# Mutating a minibinder against a DUF3253 domain-containing protein

The binder covers a surface of the DUF3253 domain-containing protein built from a helical stretch, several loops and a short piece of strand. The helical part exposes proline and tryptophan among polar side chains, while the neighboring region carries arginines, a lysine and a valine.

Target sequence: MSGMSQTDDLESAILRLAAERGAGRTICPSEAARAIGGDHPDGWGPLMQPIRRIAVRLMKEGRIIITRKGRPVDPDDFRGVYRLSLPSSE

Starting sequence of the 90-residue binder: QPPLPPGLALSIFKRIFPDIYEQAQKHYPKELEQLKNATLEQAGELMAILGEIDGVFDPKTGRFVSKDDPEERRDEQNMFNAFLQVVAEQ

A model of the two together, with the target as the first chain:
Amino acid sequence: MSGMSQTDDLESAILRLAAERGAGRTICPSEAARAIGGDHPDGWGPLMQPIRRIAVRLMKEGRIIITRKGRPVDPDDFRGVYRLSLPSSE
Amino acid sequence: QPPLPPGLALSIFKRIFPDIYEQAQKHYPKELEQLKNATLEQAGELMAILGEIDGVFDPKTGRFVSKDDPEERRDEQNMFNAFLQVVAEQ
Repeated sequence: MSGMSQTDDLESAILRLAAERGAGRTICPSEAARAIGGDHPDGWGPLMQPIRRIAVRLMKEGRIIITRKGRPVDPDDFRGVYRLSLPSSE
Repeated sequence: QPPLPPGLALSIFKRIFPDIYEQAQKHYPKELEQLKNATLEQAGELMAILGEIDGVFDPKTGRFVSKDDPEERRDEQNMFNAFLQVVAEQ
């Protein structure tokens, strides 16, 4: 069996869901968590922590934007509820 | 409303919102301490602070009330509803 990890599954879910939502719109990171961990909070909630780390890496790579209240965050220093979107110009 | 069992609200919050919990240890240590002995109503008000939610918590309905922004209202309601679901299952 290959070395596919939960990290790879979570990253794929983030990118696919953001793409399905479309440019100029956002997703909640819990949408990616639910896609992998199911609808019960005990399944998806713990995934929010690795999702945050993946989102930060993707933002630094220019592949995702993390926003709060409609504005991009500092990926090294943000807190609270956030949303994810694709970069508008790619 | 009667207090929740000591530590229950905090333990559930840590379990299902570990990403927010990690940031709150730095920025909201007093509010985390208050969760240890919170009533359900107090837990809702504290979660608004911990998640930096722009809504106003309505203790009569157990819901966050925000303006007409449907994404903001959905995120706030989902967070608190997940918490309530796990509390009810304990």

Nothing here is measured in a laboratory: every structure is modelled, and every effect is judged from the computed interface. Each variant is made from, and compared with, the best design so far, called the parent. All mutations are in the binder, and residues belong to the binder unless labelled as the target's.

1. The variant p.Pro18Ile/p.Asp75Ile/p.Asn78Asp is predicted to weaken binding. In helix 2, Pro18 rests against target Gly45, Pro46 and Gln49, whereas isoleucine keeps only the last of these. In helix 5, Ile75 still touches target Cys28 and reaches target Glu31, but cannot form the salt bridge that aspartate makes with target Arg83. Position 78 has no steady contact in either form. The lost packing and charge pair plausibly outweigh the gains, which include Ile53 meeting target Val81. The starting design remains the parent.

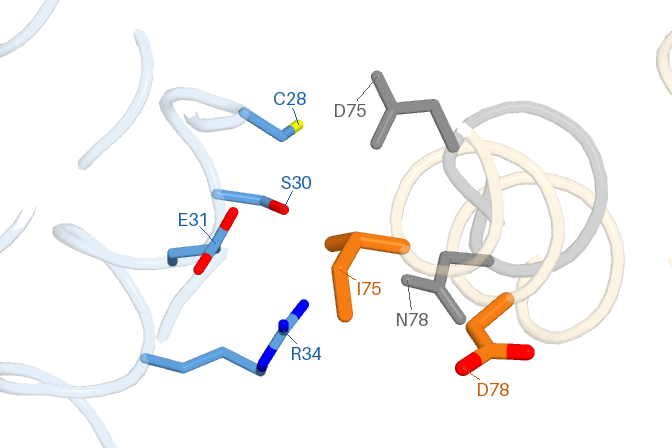
The p.Asp75Ile/p.Asn78Asp sites near target Cys28, Ser30, Glu31 and Arg34, with old side chains in gray, new ones in orange and target residues in blue. Dashes in these pictures mark polar contacts in a single prediction; the text follows the consensus of the predictions, so the two can differ.

2. Combining p.Arg15Tyr/p.Arg74Gln/p.Ala82Tyr is expected to hurt badly, and no reliable complex is modelled. In the parent, Arg15 of helix 1 pairs with target Asp42, and Ala82 of helix 5 fits against target Pro41 and Trp44. Tyrosine lacks the charge for the first role and may be too bulky for the second. Removing Arg74 from beside the likewise positive target Arg83 might seem useful, but any benefit is hidden in this combination.

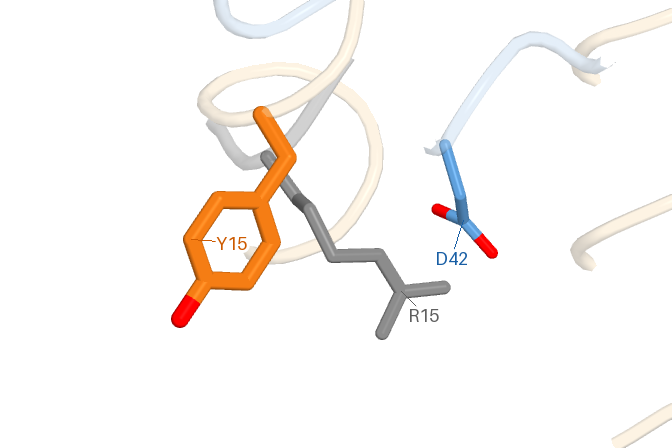
The p.Arg15Tyr site beside target Asp42, overlaid on the parent's pose.

3. With p.Glu22Asp, predicted binding is essentially unchanged. The shorter acid in helix 2 keeps the hydrogen bond to target Gln49, although Pro18 loses touch with target Gly45. Either carboxylate can apparently accept this bond, and the parent is retained.

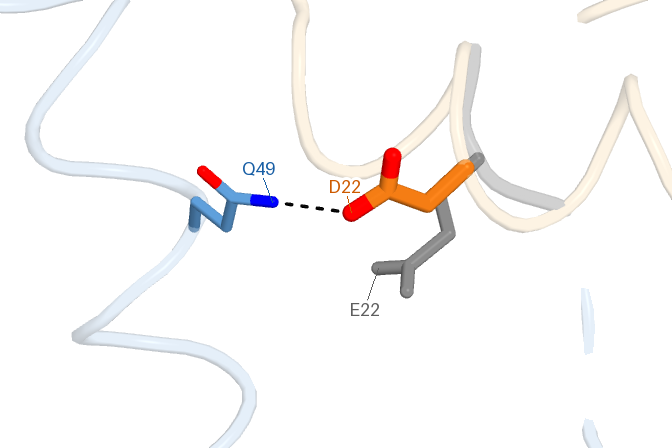
The p.Glu22Asp site and target Gln49.

4. A large loss of binding is predicted for p.Glu52Arg/p.Asp54Asn/p.Asp75Arg, which yields no dependable pose. All three original acids form salt bridges: loop residue Glu52 with target Arg68 and Arg79, nearby Asp54 with target Lys69, and Asp75 with target Arg83. Neutralizing one and reversing two probably turns attraction to this basic surface into repulsion.

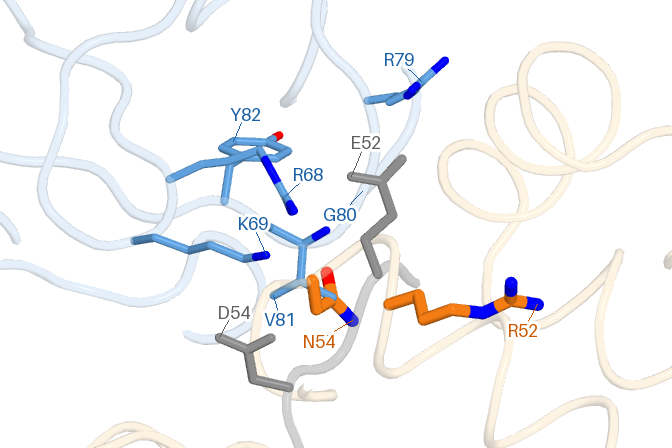
The p.Glu52Arg/p.Asp54Asn sites overlaid on the parent's pose, near target Arg68, Lys69, Arg79 and Val81.

5. The mutations p.Pro18Tyr/p.His27Asp/p.Asp54Trp are expected to hurt severely, leaving the binder's placement uncertain. Large rings replace both the compact proline that lies against the target helix and the acid paired with target Lys69. In helix 2, His27 had packed against and hydrogen-bonded to target Arg79. Aspartate could in principle suit that arginine, but its effect cannot be separated from the other two.

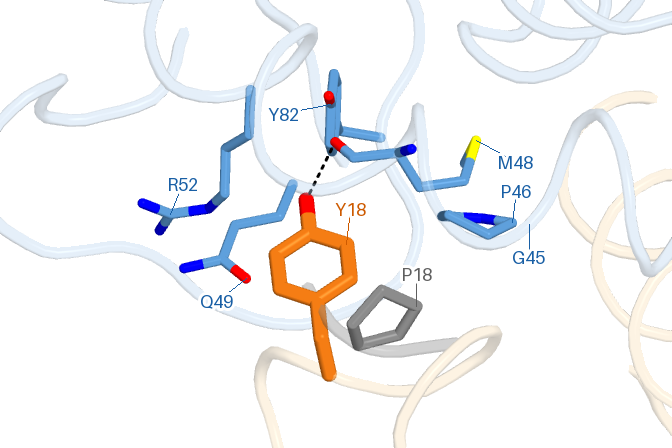
The p.Pro18Tyr site with target Gly45, Pro46, Met48 and Gln49.

6. The single mutation p.Gly55Val is predicted to strengthen binding. Neither residue at this loop position makes a steady contact, so the effect appears indirect. Glu52 gains a backbone hydrogen bond to target Lys69, and Ile53 and Asp75 now pack against target Val81, while Asp75 leaves target Cys28. Valine allows far fewer backbone conformations than glycine and may settle the loop in a useful shape. This variant becomes the parent.

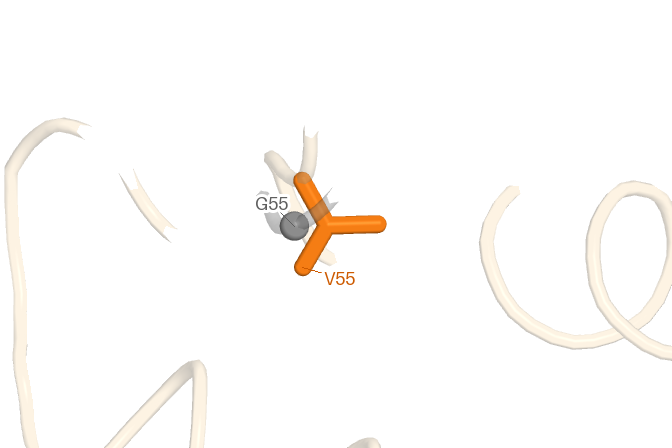
The p.Gly55Val site, with no target residue close enough to be drawn.

7. On the new parent, p.Met79Gln is predicted to weaken binding greatly. Met79 in helix 5 only grazes target Val81, whereas glutamine lies against target Trp44. Phe17 loses its own contact with that tryptophan, Glu71 loses a hydrogen bond to target Thr26 and its packing on target Arg83, and Arg73 approaches the like-charged target Lys69. Asp75 and Glu76 gain some packing, but in this parent the wider rearrangement seems costly. The mutation is set aside.

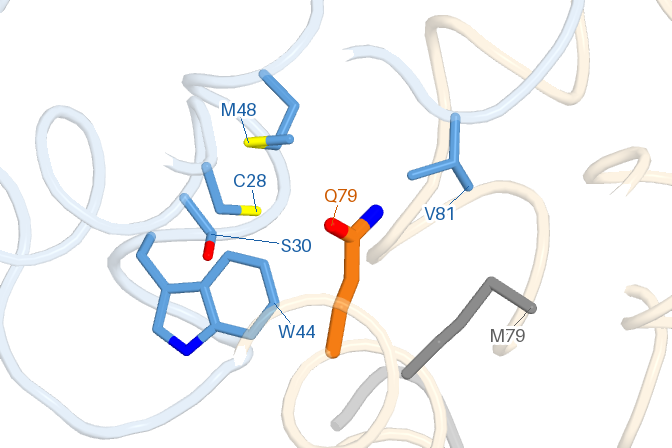
The p.Met79Gln site among target Cys28, Trp44, Met48 and Val81.

8. The combination p.Leu50Phe/p.Arg73Ala/p.Asn81Asp is expected to help. Position 50 in helix 4 only brushes target Gly80 before and after, and positions 73 and 81 in helix 5 make no steady contacts. Elsewhere, Ile16 gains target Asp42, Asp19 gains target Gln49, and Asp75 regains target Cys28, while Pro18 and Gln23 lose some packing. These exchanges do not clearly explain the result, though a more negative binder may suit the basic surface. All three mutations are carried forward.

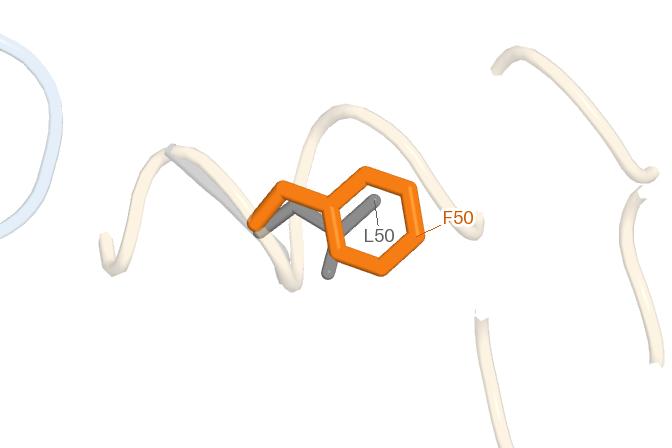
The p.Leu50Phe site, with no target residue close enough to be drawn.

9. For p.Ile16Met/p.Phe17Met/p.Glu72Gly, the prediction is much weaker binding. Ile16 in helix 1 touches target Pro41 and Asp42, but methionine keeps only the proline. Met17, in the following loop, fails to reproduce the phenylalanine's packing on target Trp44. Gly72 gives up everything glutamate supplied from helix 5: a salt bridge and hydrogen bond with target Lys69, and packing on that lysine and target Val81. The pose shifts, plausibly because both sides of the interface loosen together.

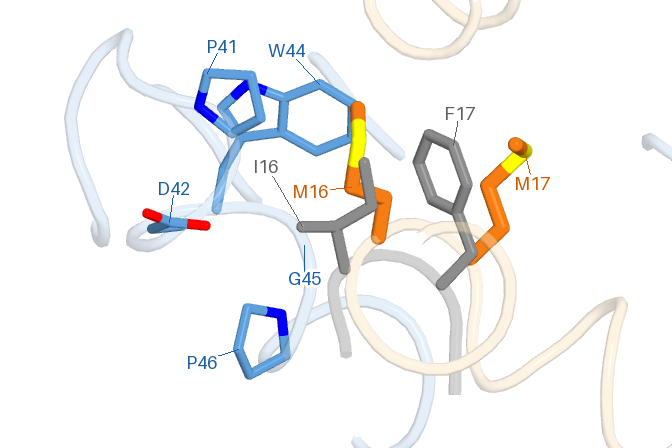
The p.Ile16Met/p.Phe17Met sites facing target Pro41, Asp42, Trp44 and Gly45.

10. Introducing p.Glu22Ala/p.His27Lys/p.Glu72Arg is expected to hurt considerably. Alanine cannot hydrogen-bond to target Gln49. Lys27 still lies against target Arg79, but trades a hydrogen bond for a confrontation of positive charges. Arg72 hydrogen-bonds to the backbone of target Val81, yet loses the salt bridge to target Lys69 and sits near target Arg68. New contacts from Gln23 apparently cannot offset the lost bonds and likely repulsion.

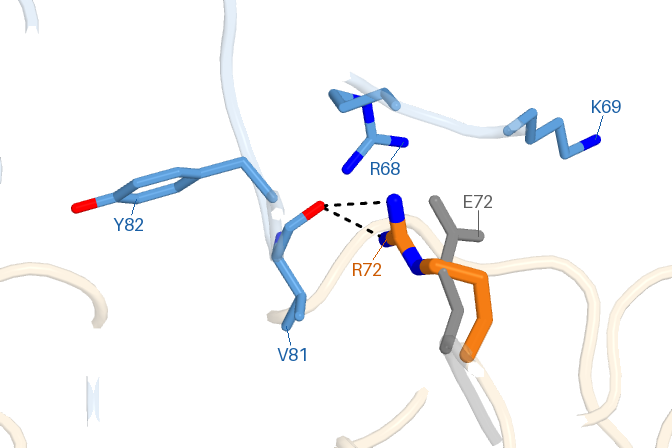
The p.Glu72Arg site near target Arg68, Lys69, Val81 and Tyr82.

11. Binding is predicted to weaken sharply with p.Ile16Tyr/p.Phe17Met/p.Gln23Phe, for which no trustworthy pose emerges. Tyrosine may crowd the place where Ile16 meets target Pro41 and Asp42, and the aromatic partner of target Trp44 is again removed. Gln23 in helix 2 only skims target Arg52 and Arg79. Both variants containing Met17 fare poorly, but both also alter position 16, so neither isolates the cause.

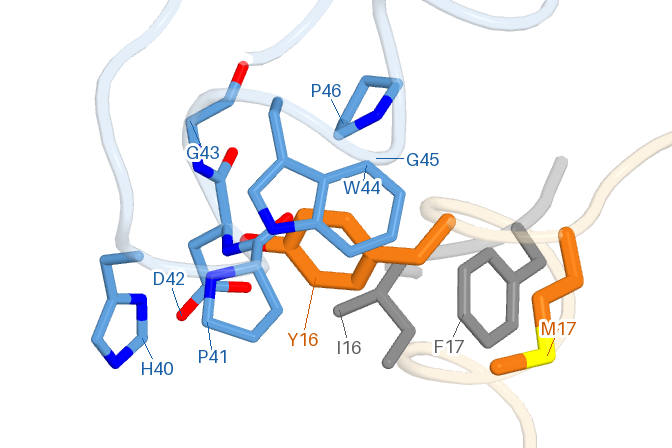
The p.Ile16Tyr/p.Phe17Met sites overlaid on the parent's pose, near target Pro41, Asp42 and Trp44.

12. The variant p.Arg15Gln/p.Glu52Lys/p.Glu71Ile is expected to hurt greatly and cannot be placed with confidence. It removes the charge partners of target Asp42, Arg79 and Arg83, respectively. Lys52 also brings a positive charge to an arginine-rich site, and Ile71 in helix 5 cannot make glutamate's hydrogen bond to target Thr26. Lost charge complementarity is the likely explanation.

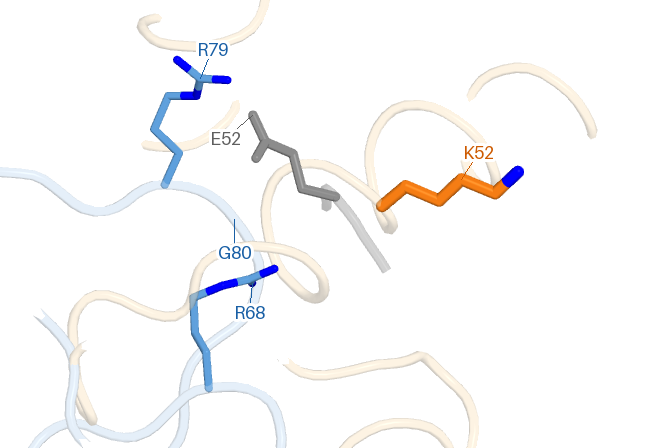
The p.Glu52Lys site overlaid on the parent's pose, beside target Arg68, Arg79 and Gly80.

13. With p.Glu52Tyr/p.Val86Ser/p.Glu89Asp, predicted binding weakens markedly. Tyr52 keeps the backbone hydrogen bond to target Arg68 and lies against target Arg68 and Arg79, but forfeits the salt bridge. Near the end of helix 5, Ser86 barely reaches target Pro41, where valine supplied nonpolar packing. Asp89 retains the hydrogen bond to target His40 without packing against it. Glu72 also loses its salt bridge, so several losses may add up.

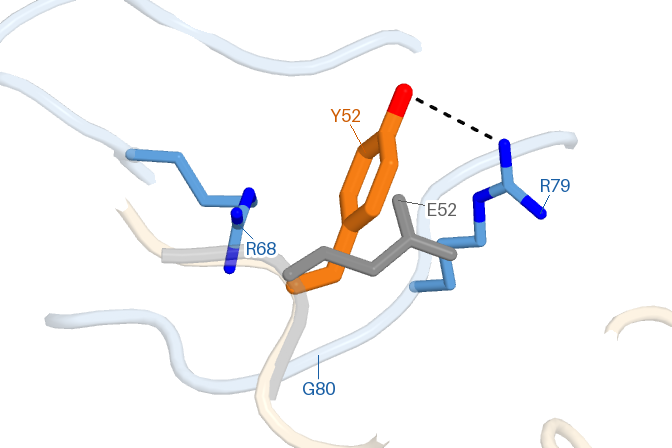
The p.Glu52Tyr site with target Arg68, Arg79 and Gly80.

14. The set p.Asp69Ser/p.Glu72Arg/p.Glu89Asp is likewise expected to hurt substantially. Loop residue Asp69 and Glu72 both form salt bridges with target Lys69. Serine makes no steady contact and arginine merely rests against the lysine, so both charge pairs disappear. Asp89 again keeps only its hydrogen bond to target His40. Stripping the lysine of these partners is a plausible cause, though the shorter acid may contribute.

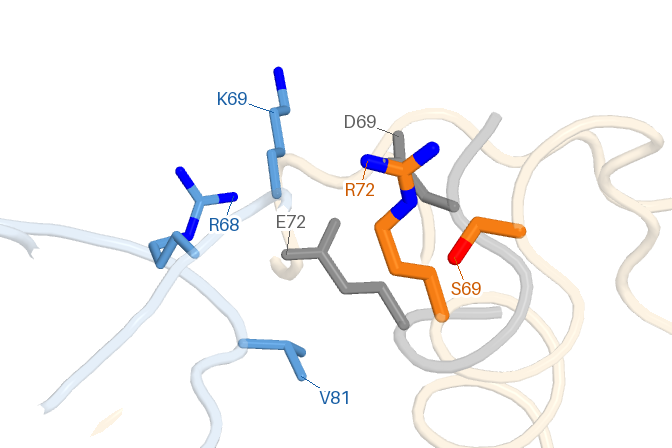
The p.Asp69Ser/p.Glu72Arg sites around target Arg68, Lys69 and Val81.

15. Much weaker binding is predicted for p.Glu22Arg/p.Gly51Leu/p.Glu89Met. Gly51 in helix 4 uses its backbone to hydrogen-bond with target Arg68 and with the backbone of target Val81. Leucine touches the valine but loses both bonds, suggesting that a side chain obstructs this close approach, and Ile53 loses that valine too. Arg22 and Met89 give up hydrogen bonds to target Gln49 and His40, respectively, and scarcely touch them.

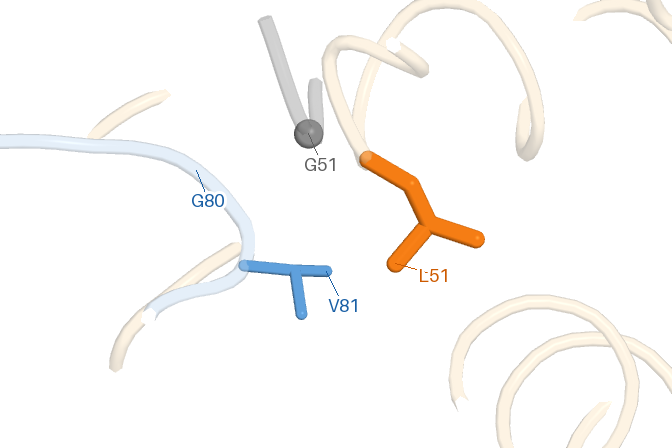
The p.Gly51Leu site against target Gly80 and Val81.

16. The mutations p.Arg15Lys/p.Glu76Asp/p.Glu89Tyr are expected to hurt a great deal. Lysine preserves the salt bridge to target Asp42, and either acid at position 76 in helix 5 only grazes target Val81. The clearest local loss is at Tyr89, which no longer engages target His40. The pose shifts, and Ile16, Pro18 and Asp19 lose contacts along the target helix despite gains near target Val81. Glu89 may help anchor this edge, although it is not tested alone.

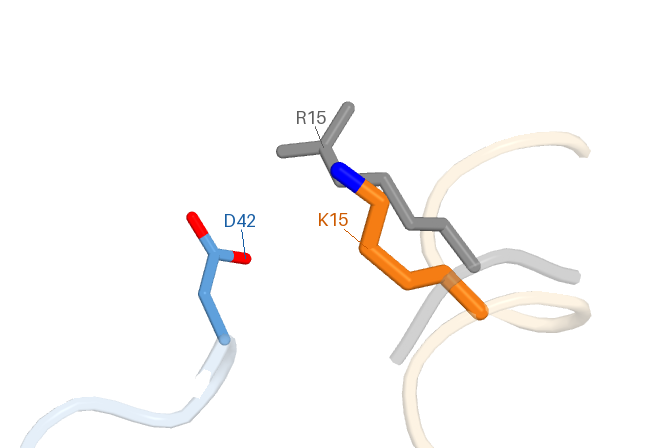
The p.Arg15Lys site and target Asp42.

17. Together, p.Ala38Pro/p.Glu76Leu/p.Met79Gln are predicted to strengthen binding. Leu76 packs against target Val81, which glutamate barely reached, pairing two nonpolar side chains. Loop position 38 remains without steady contacts. Ile53 and Asp69 gain packing on target Lys69, and Pro18 regains target Gln49, although the Glu71 hydrogen bond to target Thr26 and the Glu72 salt bridge are lost. Gln79, unfavorable alone in variant 7, now lightly touches target Met48 and does not pack on target Trp44. Its effect may depend on its surroundings, or its companions may outweigh it. All three mutations are kept.

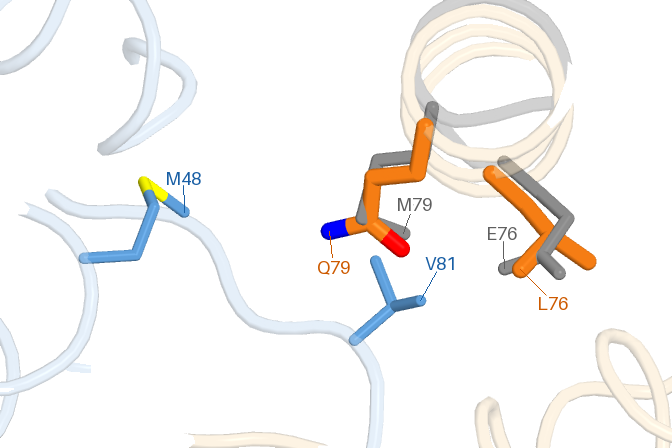
The p.Glu76Leu/p.Met79Gln sites with target Met48 and Val81.

Variant 17 is the best design overall, with a confidently modelled interface and much stronger predicted binding than the start. It carries p.Ala38Pro/p.Leu50Phe/p.Gly55Val/p.Arg73Ala/p.Glu76Leu/p.Met79Gln/p.Asn81Asp.

Final sequence: QPPLPPGLALSIFKRIFPDIYEQAQKHYPKELEQLKNPTLEQAGELMAIFGEIDVVFDPKTGRFVSKDDPEEARDLQNQFDAFLQVVAEQ

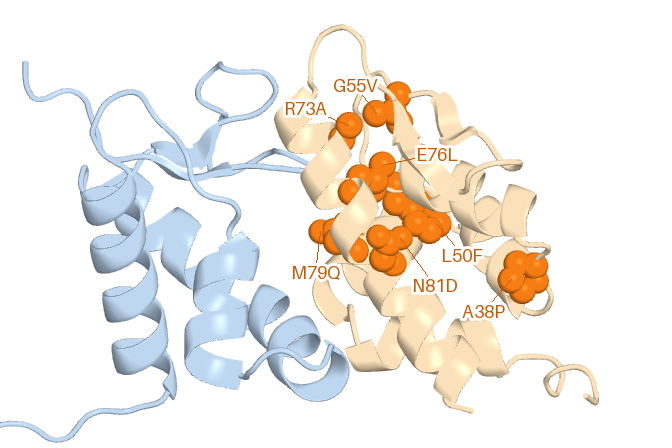
The whole final complex, with the target in pale blue, the binder in pale orange and side chains that differ from the start as orange spheres.

Against this target, the predictions favor a binder that meets the basic region with acids: Glu52 for target Arg79, and Glu71 and Asp75 for target Arg83, with Asp69 and Glu72 beside target Lys69. They favor glycine at position 51, where the two backbones meet, and nonpolar Ile53 and Leu76 against target Val81. Valine at position 55, just outside the contact surface, is the only individually demonstrated gain in the predictions.

On the helical side, they favor close packing by Ile16, aromatic Phe17, compact Pro18, small Ala82 and Val86 around target Pro41, Trp44 and Pro46. Polar partners complete the interface: a positive residue at 15 for target Asp42, either acid at 22 for target Gln49, and glutamate at 89 for target His40. They disfavor positive charges at 27, 52, 72 and 75, bulky rings at 16, 18 and 82, and a large side chain at 51. Because these changes are tested in groups, each warning is an inference about its position.